# Mutating a minibinder against a Branchiibius NodB homology protein

The surface this binder covers combines a helix bearing tryptophan and leucine, strands rich in valine and threonine, and the loops beside them. It belongs to a NodB homology domain-containing protein from Branchiibius.

Target sequence: MSRRAAILGGTGIAVVTATGTAAATDEVVTYRSPTYRVSPMPDTVTTPMNVRVTWHTDAPATHTAHLTFDDGPSPVWTPKVLDILHRHEATATFFMLHEFIKGHPDVVRQVHDAGHEIGVHGGDHTDMTTLEPAQLARILTETRHAITDLTGVAPTRMRPPYGRLDAPVLWAAHQAGLEEVVLWSHRTGGSRQECQAVLTHPSSGMIILSHDGRTSVNDAELDAISWLLPQLRAKGFSVSHLPLGG

Starting minibinder, 72 residues: MLTKREINKEILEYAASFLKDLLEKIGIPDKELEKAIAFVEKALETKEYTDENVKKSVKLFRKHRKKYFGGQ

Backbone model:
């Protein structure tokens, strides 16, 4: 495993270097390093290369956590997630699959009307790195348009199934008018026991992976979310969707 | 409407851009990453926008992404 805390560009922050191996290239890098695991890709990627990849937002002053949900909308699970979020005065970002958007437009509107952000998760949870680039660009465009037609808001964010990303996926995201590929720094993990890991090293700007659709959501996941939200508040975090406009 | 060759050119540009930004952000020497960048830039310089060069650039992208981002 290679590690480098960024020396570069952080005003007033020295790069945390690898312990005991300053000459070695394989030092471990944590999610909290600002170099490339916990920060968005800067706008130094120029035209046409203006798609950022983000694991962690840069929000230290706000003490904010970002809960995110993949694989919806689900007519069974998504409304239950919305109820939990409402009870705890939280908002979130939902990355939706086109196949479920088409089947459940009323649930898409419910998510939007409740004040949450909606992003693109693709068509049907296929590993995007296996698709022809032009086909992927059409799928992302169609998904973005479906959300826009239902909500009046064009998504700027996507998350690839399985977190699998390569240059063709970045290219296709740009063709679809997307500006950011969102990954994660933390995860709920499907149970309260797994979810406790979020509280071990919490950080302002953390992006927490969860699910409101397909096979990764169940009562245990909802229990984990219901338990996590008050725990985050007790630690001084607010929980909101990813920052809009920047 | 982009041709296959034009798509390949843009994908190579994305690979080069990502790898160069990664090298800048890690802030330490990485000769394998530098060689990966050089390969992709050579393909762009010589206008060899072939399927084979795209496939190789994608493998290099994934290798270095995995090395620095911990299996994501």
């Amino acid at each position: 495993m290679s590690r480098r805390a960024a020396i570069l560009g952080g005003t007033g922050i020295a790069v945390v270097t690898a312990t005991g191996t300053a000459a070695a290239t394989d030092e471990v890098v944590t999610y909290r390093s600002p170099t490339y695991r916990v920060s968005p890709m800067p706008d130094t990627v120029t035209t046409p290369m203006n798609v950022r990849v983000t694991w962690h937002t840069d929000a230290p002053a706000t003490h904010t956590a970002h809960l995110t949900f993949d694989d919806g909308p689900s007519p069974v699970w998504t409304p239950k997630v919305l109820d939990i979020l409402h009870r705890h005065e939280a908002t979130a970002t939902f990355f939706m699959l086109h196949e479920f958007i088409k089947g459940h437009p009323d649930v898409v509107r419910q998510v939007h009307d409740a004040g949450h952000e909606i992003g693109v998760h693709g068509g049907d949870h296929t590993d995007m790195t296996t698709l022809e680039p032009a086909q992927l660009a059409r799928i992302l465009t169609e998904t973005r348009h479906a959300i826009t037609d239902l909500t009046g808001v064009a998504p700027t964010r996507m998350r690839p199934p399985y977190g699998r990303l390569d240059a063709p996926v970045l290219w296709a995201a740009h063709q679809a008018g997307l500006e950011e590929v969102v990954l994660w720094s933390h995860r709920t993990g499907g149970s309260r026991q797994e979810c406790q890991a979020v509280l071990t090293h919490p950080s302002s700007g953390m992006i927490i992976l969860s699910h409101d659709g397909r096979t990764s959501v169940n009562d245990a996941e909802l229990d984990a979310i219901s338990w996590l939200l008050p725990q985050l508040r007790a630690k001084g975090f607010s929980v909101s969707h990813l920052p809009l406009g920047g | 409407m982009l041709t296959k060759r034009e798509i390949n050119k843009e994908i190579l540009e994305y690979a080069a851009s990502f790898l160069k930004d990664l090298l800048e952000k890690i802030g330490i020497p990485d000769k394998e990453l530098e060689k990966a960048i050089a390969f992709v830039e050579k393909a762009l310089e010589t206008k060899e926008y072939t399927d084979e060069n795209v496939k190789k650039s994608v493998k290099l992208f994934r290798k270095h992404r995995k090395k620095y981002f911990g299996g994501q």

Every structure and outcome here comes from a model's prediction, and none from an experiment. Each mutant is compared with the parent sequence, meaning the best design so far. Mutated residues always belong to the binder.

## F18→M, G27→P and R62→H

Q: In which direction do these mutations push predicted binding?

A: Nowhere; it stays about level, and the parent sequence is kept. M18 trades target V53 for D166, A167 and L170, while P27 grazes target R3. H62 replaces the salt bridge to target D166 with a hydrogen bond, which may be an adequate substitute.

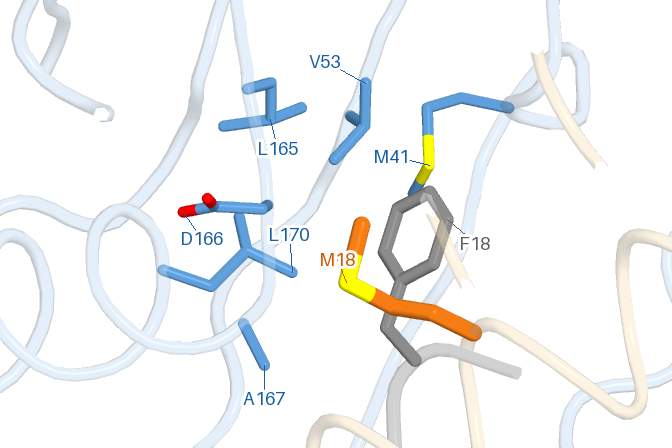
F18→M, with the old side chain gray, the new one orange, and target residues including V53, D166 and L170 blue. Here and below, any dashes link polar atoms that lie close in one sampled model; the text counts only contacts that most of the models share.

## I7→N and K67→H

Q: What is the verdict on this pair: tighter, looser or the same?

A: Much looser, by prediction. Binder position 7 still lies against target W171, and position 67 has no lasting contact either way. A polar amide is probably a poorer partner than isoleucine for the tryptophan ring, though neither mutation is tested alone.

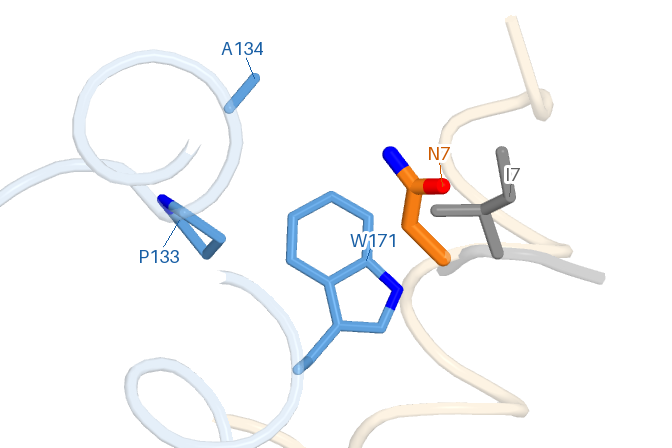
I7→N beside target P133, A134 and W171.

## E13→M and F18→W

Q: Does this mutant bind better or worse than the parent sequence?

A: Far worse, the model predicts. M13 loses a faint contact with target M49. W18 gives up target V53 and only brushes L170, while binder Y14 loses target V51. Tryptophan may be too bulky for a site that accepts phenylalanine or methionine.

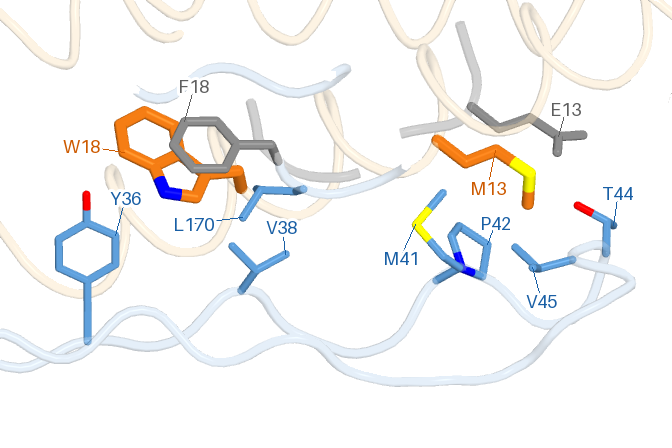
F18→W and E13→M with target M41, V45 and L170.

## D21→F and R62→S

Q: Do these mutations bring about stronger binding?

A: No, predicted binding weakens sharply. F21 rests on target V45 as the aspartate does, but S62 loses the salt bridge and all steady contact with target D166. The binder shifts, and its F61 leaves target A167 and L170. Since histidine keeps hold of D166 and is tolerated, serine may simply be too short.

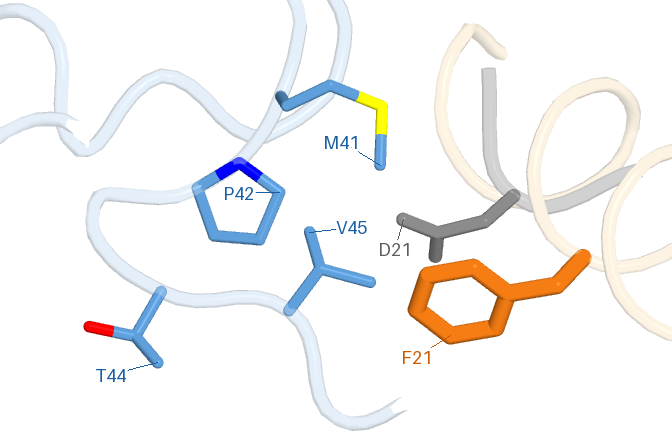
D21→F near target M41, P42, T44 and V45.

## I11→L, Y14→H and I26→V

Q: Would this set count as affinity-maturing?

A: No, it severely erodes predicted affinity. In the parent sequence, I11 and Y14 both press on target W171 and its surroundings, and I26 meets target Y36. The mutant cannot be placed reliably, so its contacts are unknown. Disruption of the hydrophobic cluster around W171 is one possible cause.

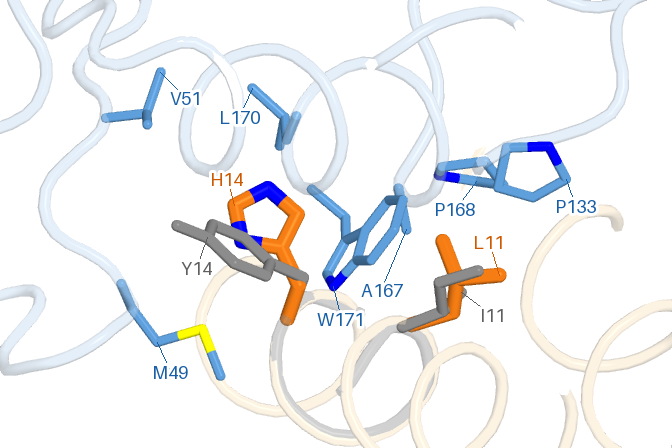
Y14→H and I11→L, laid onto the earlier pose, with target M49, P168 and W171.

## L22→A and G27→A

Q: Which way do these two alanines move binding?

A: Steeply downward in the prediction. Neither original residue holds the target steadily, and A22 merely skims target V45 in a shifted pose. The contacts do not explain the loss; L22 might support the binder's own fold.

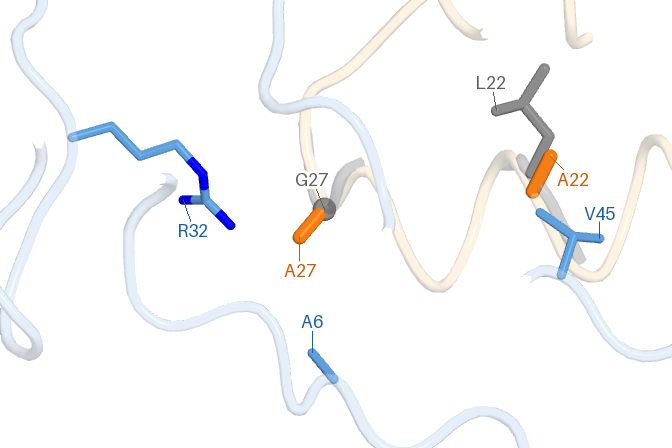
L22→A and G27→A, with the old binder laid onto the new pose, near target A6, R32 and V45.

## E24→R and K25→R

Q: Tighter, looser or the same with two arginines?

A: Looser, as modelled. Position 24 has no stable contact before or after, while R25 loses the lysine's packing against target P42. Positive charge alone seems insufficient at position 25.

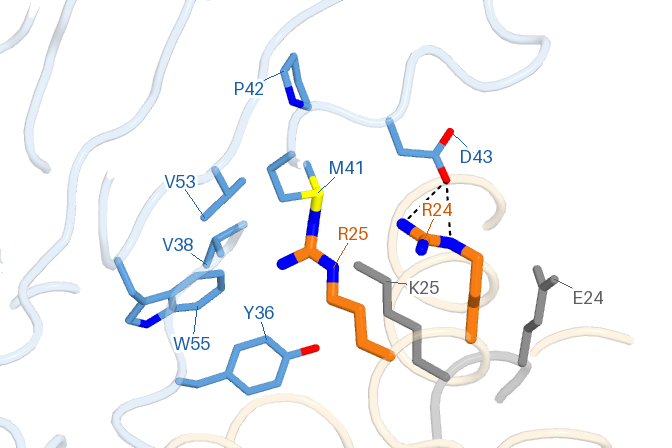
K25→R and E24→R near target M41, P42 and D43.

## Y14→F, K66→Y and F69→Y

Q: Do these mutations leave binding better or worse?

A: Better, by prediction, and this mutant becomes the parent sequence. F14 gives up a hydrogen bond to the target P48 backbone, keeps M49, V51, L170, W171 and H174, and adds T47. This largely nonpolar pocket may prefer a ring without a hydroxyl.

Y66 grazes target R164. Y69 keeps target W55 and gains M41, but loses Y36 and a backbone hydrogen bond to R37. No single mutation can be credited.

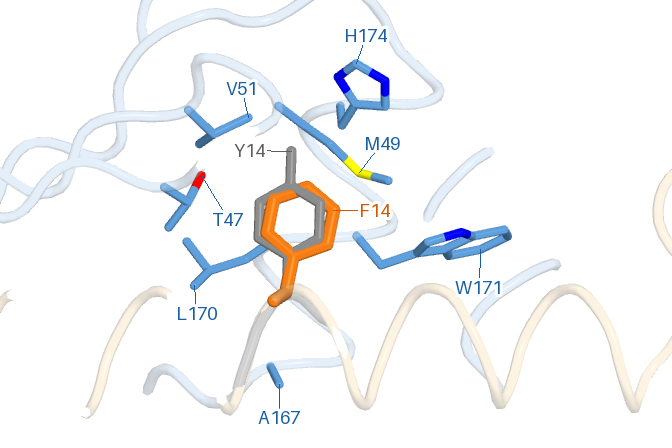
Y14→F, with the old binder laid onto the new pose, among target T47, M49, V51 and W171.

## R65→F and Y69→F

Q: Does this pair produce stronger binding than the new parent sequence?

A: Yes, stronger binding is predicted, and both mutations are carried forward. F65 exchanges arginine's hydrogen bond to the target G163 backbone for packing against W55, L165 and L183. The restored F69 keeps target M41 and W55 and adds P42, although binder F18 loses W55. Together, the two rings plausibly bury this hydrophobic patch more fully.

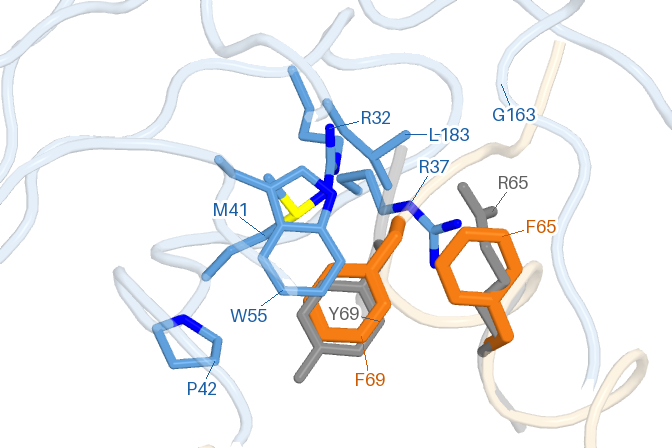
R65→F and Y69→F with target M41, P42, W55, G163 and L183.

## E10→H and K25→E

Q: Would these mutations mature affinity?

A: No, computed affinity falls a long way. H10 stays against target W171 without the hydrogen bond. E25 loses both target P42 and a hydrogen bond to the T44 backbone, and binder F14, S17 and D21 each shed a contact nearby. Reversing the charge may loosen the first helix from this stretch of the target.

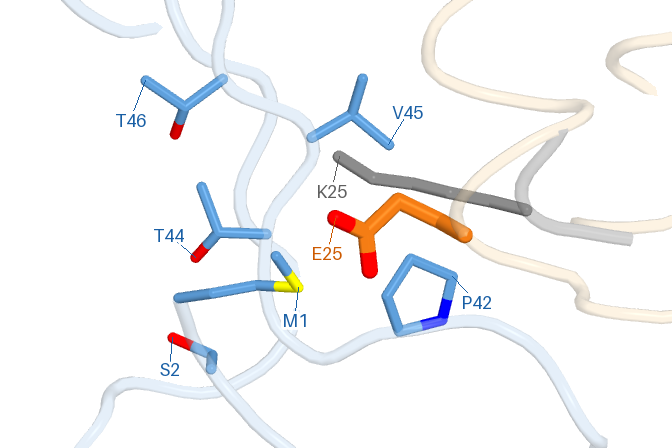
K25→E near target P42, T44, V45 and T46.

## L2→F, L22→Q and F61→L

Q: In which direction does this trio push binding?

A: Far downward, the model predicts. The binder adopts a different pose, and positions 2 and 22 lose their light contacts. Where F61 covers target L165, D166, A167 and L170, L61 reaches only A167 and P168. Either the missing ring or the polar replacement for L22 could be responsible.

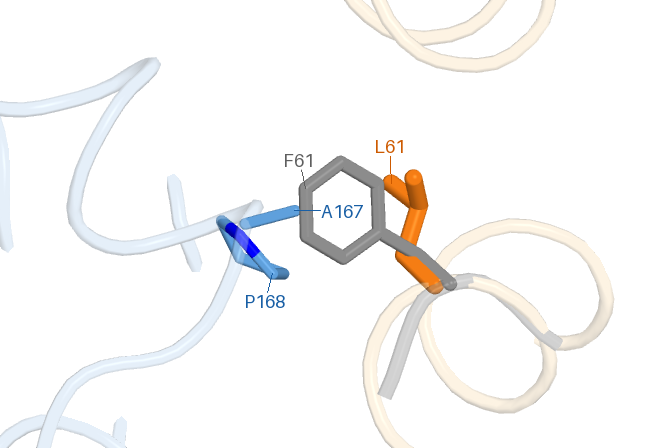
F61→L, with the old binder laid onto the new pose, beside target A167 and P168.

## E10→N, A15→G and F69→M

Q: Is the verdict here tighter, looser or the same?

A: About the same in the prediction, so the parent sequence stands. N10 touches target W171 without a hydrogen bond, position 15 still brushes target A167, and M69 retains only target W55. The hydrogen bond from E10 thus looks dispensable, which casts suspicion on K25→E in the earlier pair.

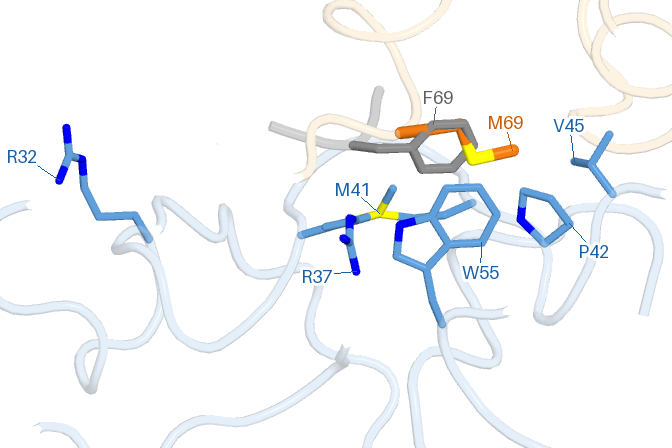
F69→M with target M41, P42 and W55.

## K25→L and F69→D

Q: Is this mutant a better or worse binder than the parent sequence?

A: Worse, as computed. L25 leaves target P42 and T44 and only grazes the target's I7. D69 packs against and hydrogen-bonds to target W55 but loses M41 and P42. Methionine loses those too without evident cost, so the likelier causes are a charge on a nonpolar patch or the missing lysine.

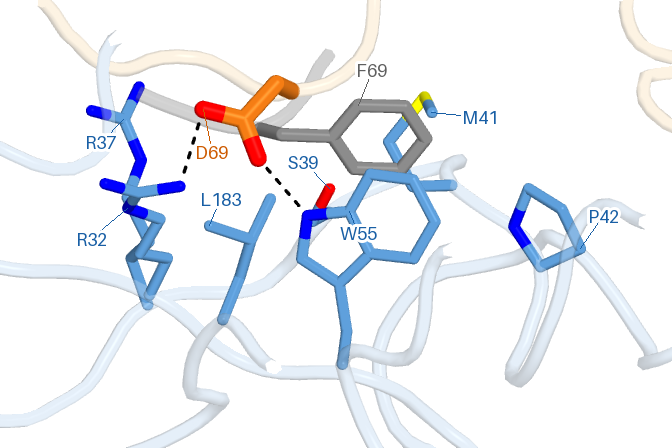
F69→D with target M41, P42, W55 and L183.

## F14→Y and Y66→K

Q: Does restoring these two starting residues strengthen binding?

A: No, predicted binding weakens. Y14 hydrogen-bonds to the target M49 backbone but loses T47, and K66 drops light contacts with target R164 and L165. This supports keeping F14 and Y66 together, without separating their contributions.

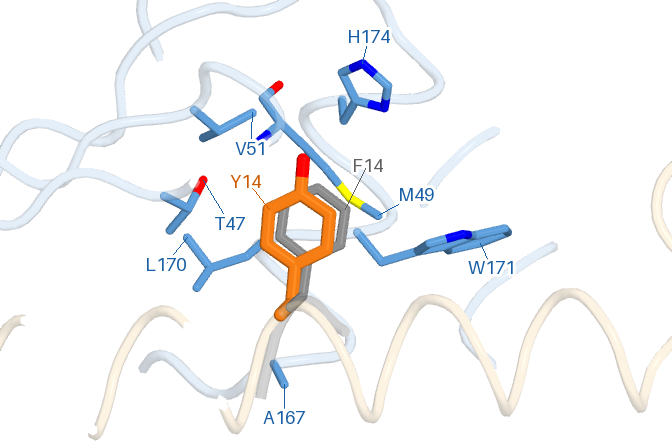
F14→Y among target T47, M49, V51 and W171.

## D21→S and Q72→I

Q: Would this be considered an affinity-maturing change?

A: No, expected affinity stays roughly flat, and the parent sequence is retained. S21 loses target V45 and a hydrogen bond to the T46 backbone, but binder S17 gains one there, perhaps compensating. I72 swaps several glancing contacts for packing against target P34. Binder K25 loses its hydrogen bond to target T44, suggesting that this bond is not essential.

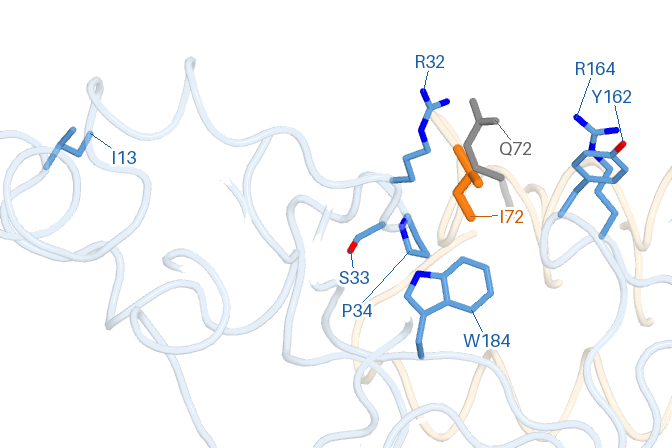
Q72→I near target P34, Y162 and R164.

## I11→Y and R62→Q

Q: Which way do these mutations send binding?

A: Sharply downward, by prediction. In the parent sequence, I11 nestles among target P133, A167, P168 and W171, while R62 forms a salt bridge with target D166 and a hydrogen bond to the T129 backbone. The mutant has no trustworthy pose, so crowding by tyrosine and loss of the charge pair remain conjectures.

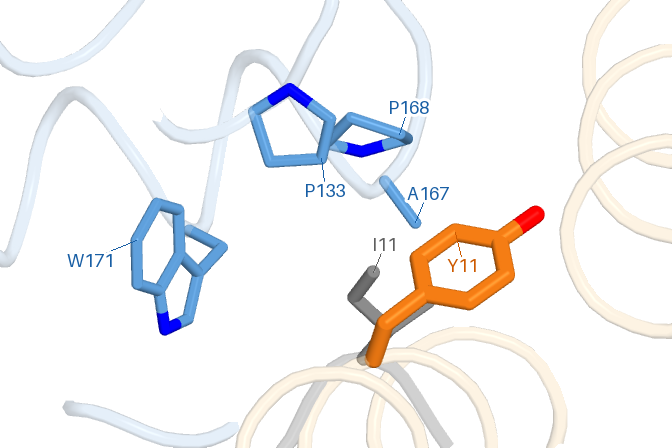
I11→Y with target P133, A167, P168 and W171.

## The resulting design

The best design overall is: MLTKREINKEILEFAASFLKDLLEKIGIPDKELEKAIAFVEKALETKEYTDENVKKSVKLFRKHFYKYFGGQ

It carries Y14→F, R65→F and K66→Y. It is predicted to bind far better than the starting design, and its interface is modelled with confidence.

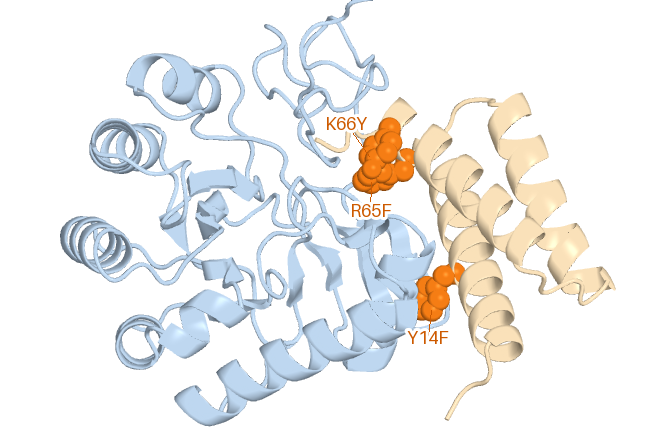
The whole final complex, with the target pale blue, the binder pale orange and side chains that differ from the start as orange spheres.

## What this target wants from a binder

The predictions favor hydrophobic cover around two target tryptophans. Binder I7, I11 and F14 surround target W171, while binder F65 and F69 meet target W55. Between them, binder F18 and F61 share target L170. Methionine appears tolerable at binder positions 18 and 69.

At the edges, the predictions favor lysine at binder position 25, beside target P42, and arginine or histidine at 62 to engage target D166. They also favor keeping binder L22 and Y66, despite their slight contacts.

Because the mutations come in groups, individual blame is uncertain. Still, the predictions argue against a polar residue at binder position 7, replacing I11, histidine at 14, tryptophan at 18, a small or polar residue at 22, leucine at 61, serine or glutamine at 62, and aspartate at 69.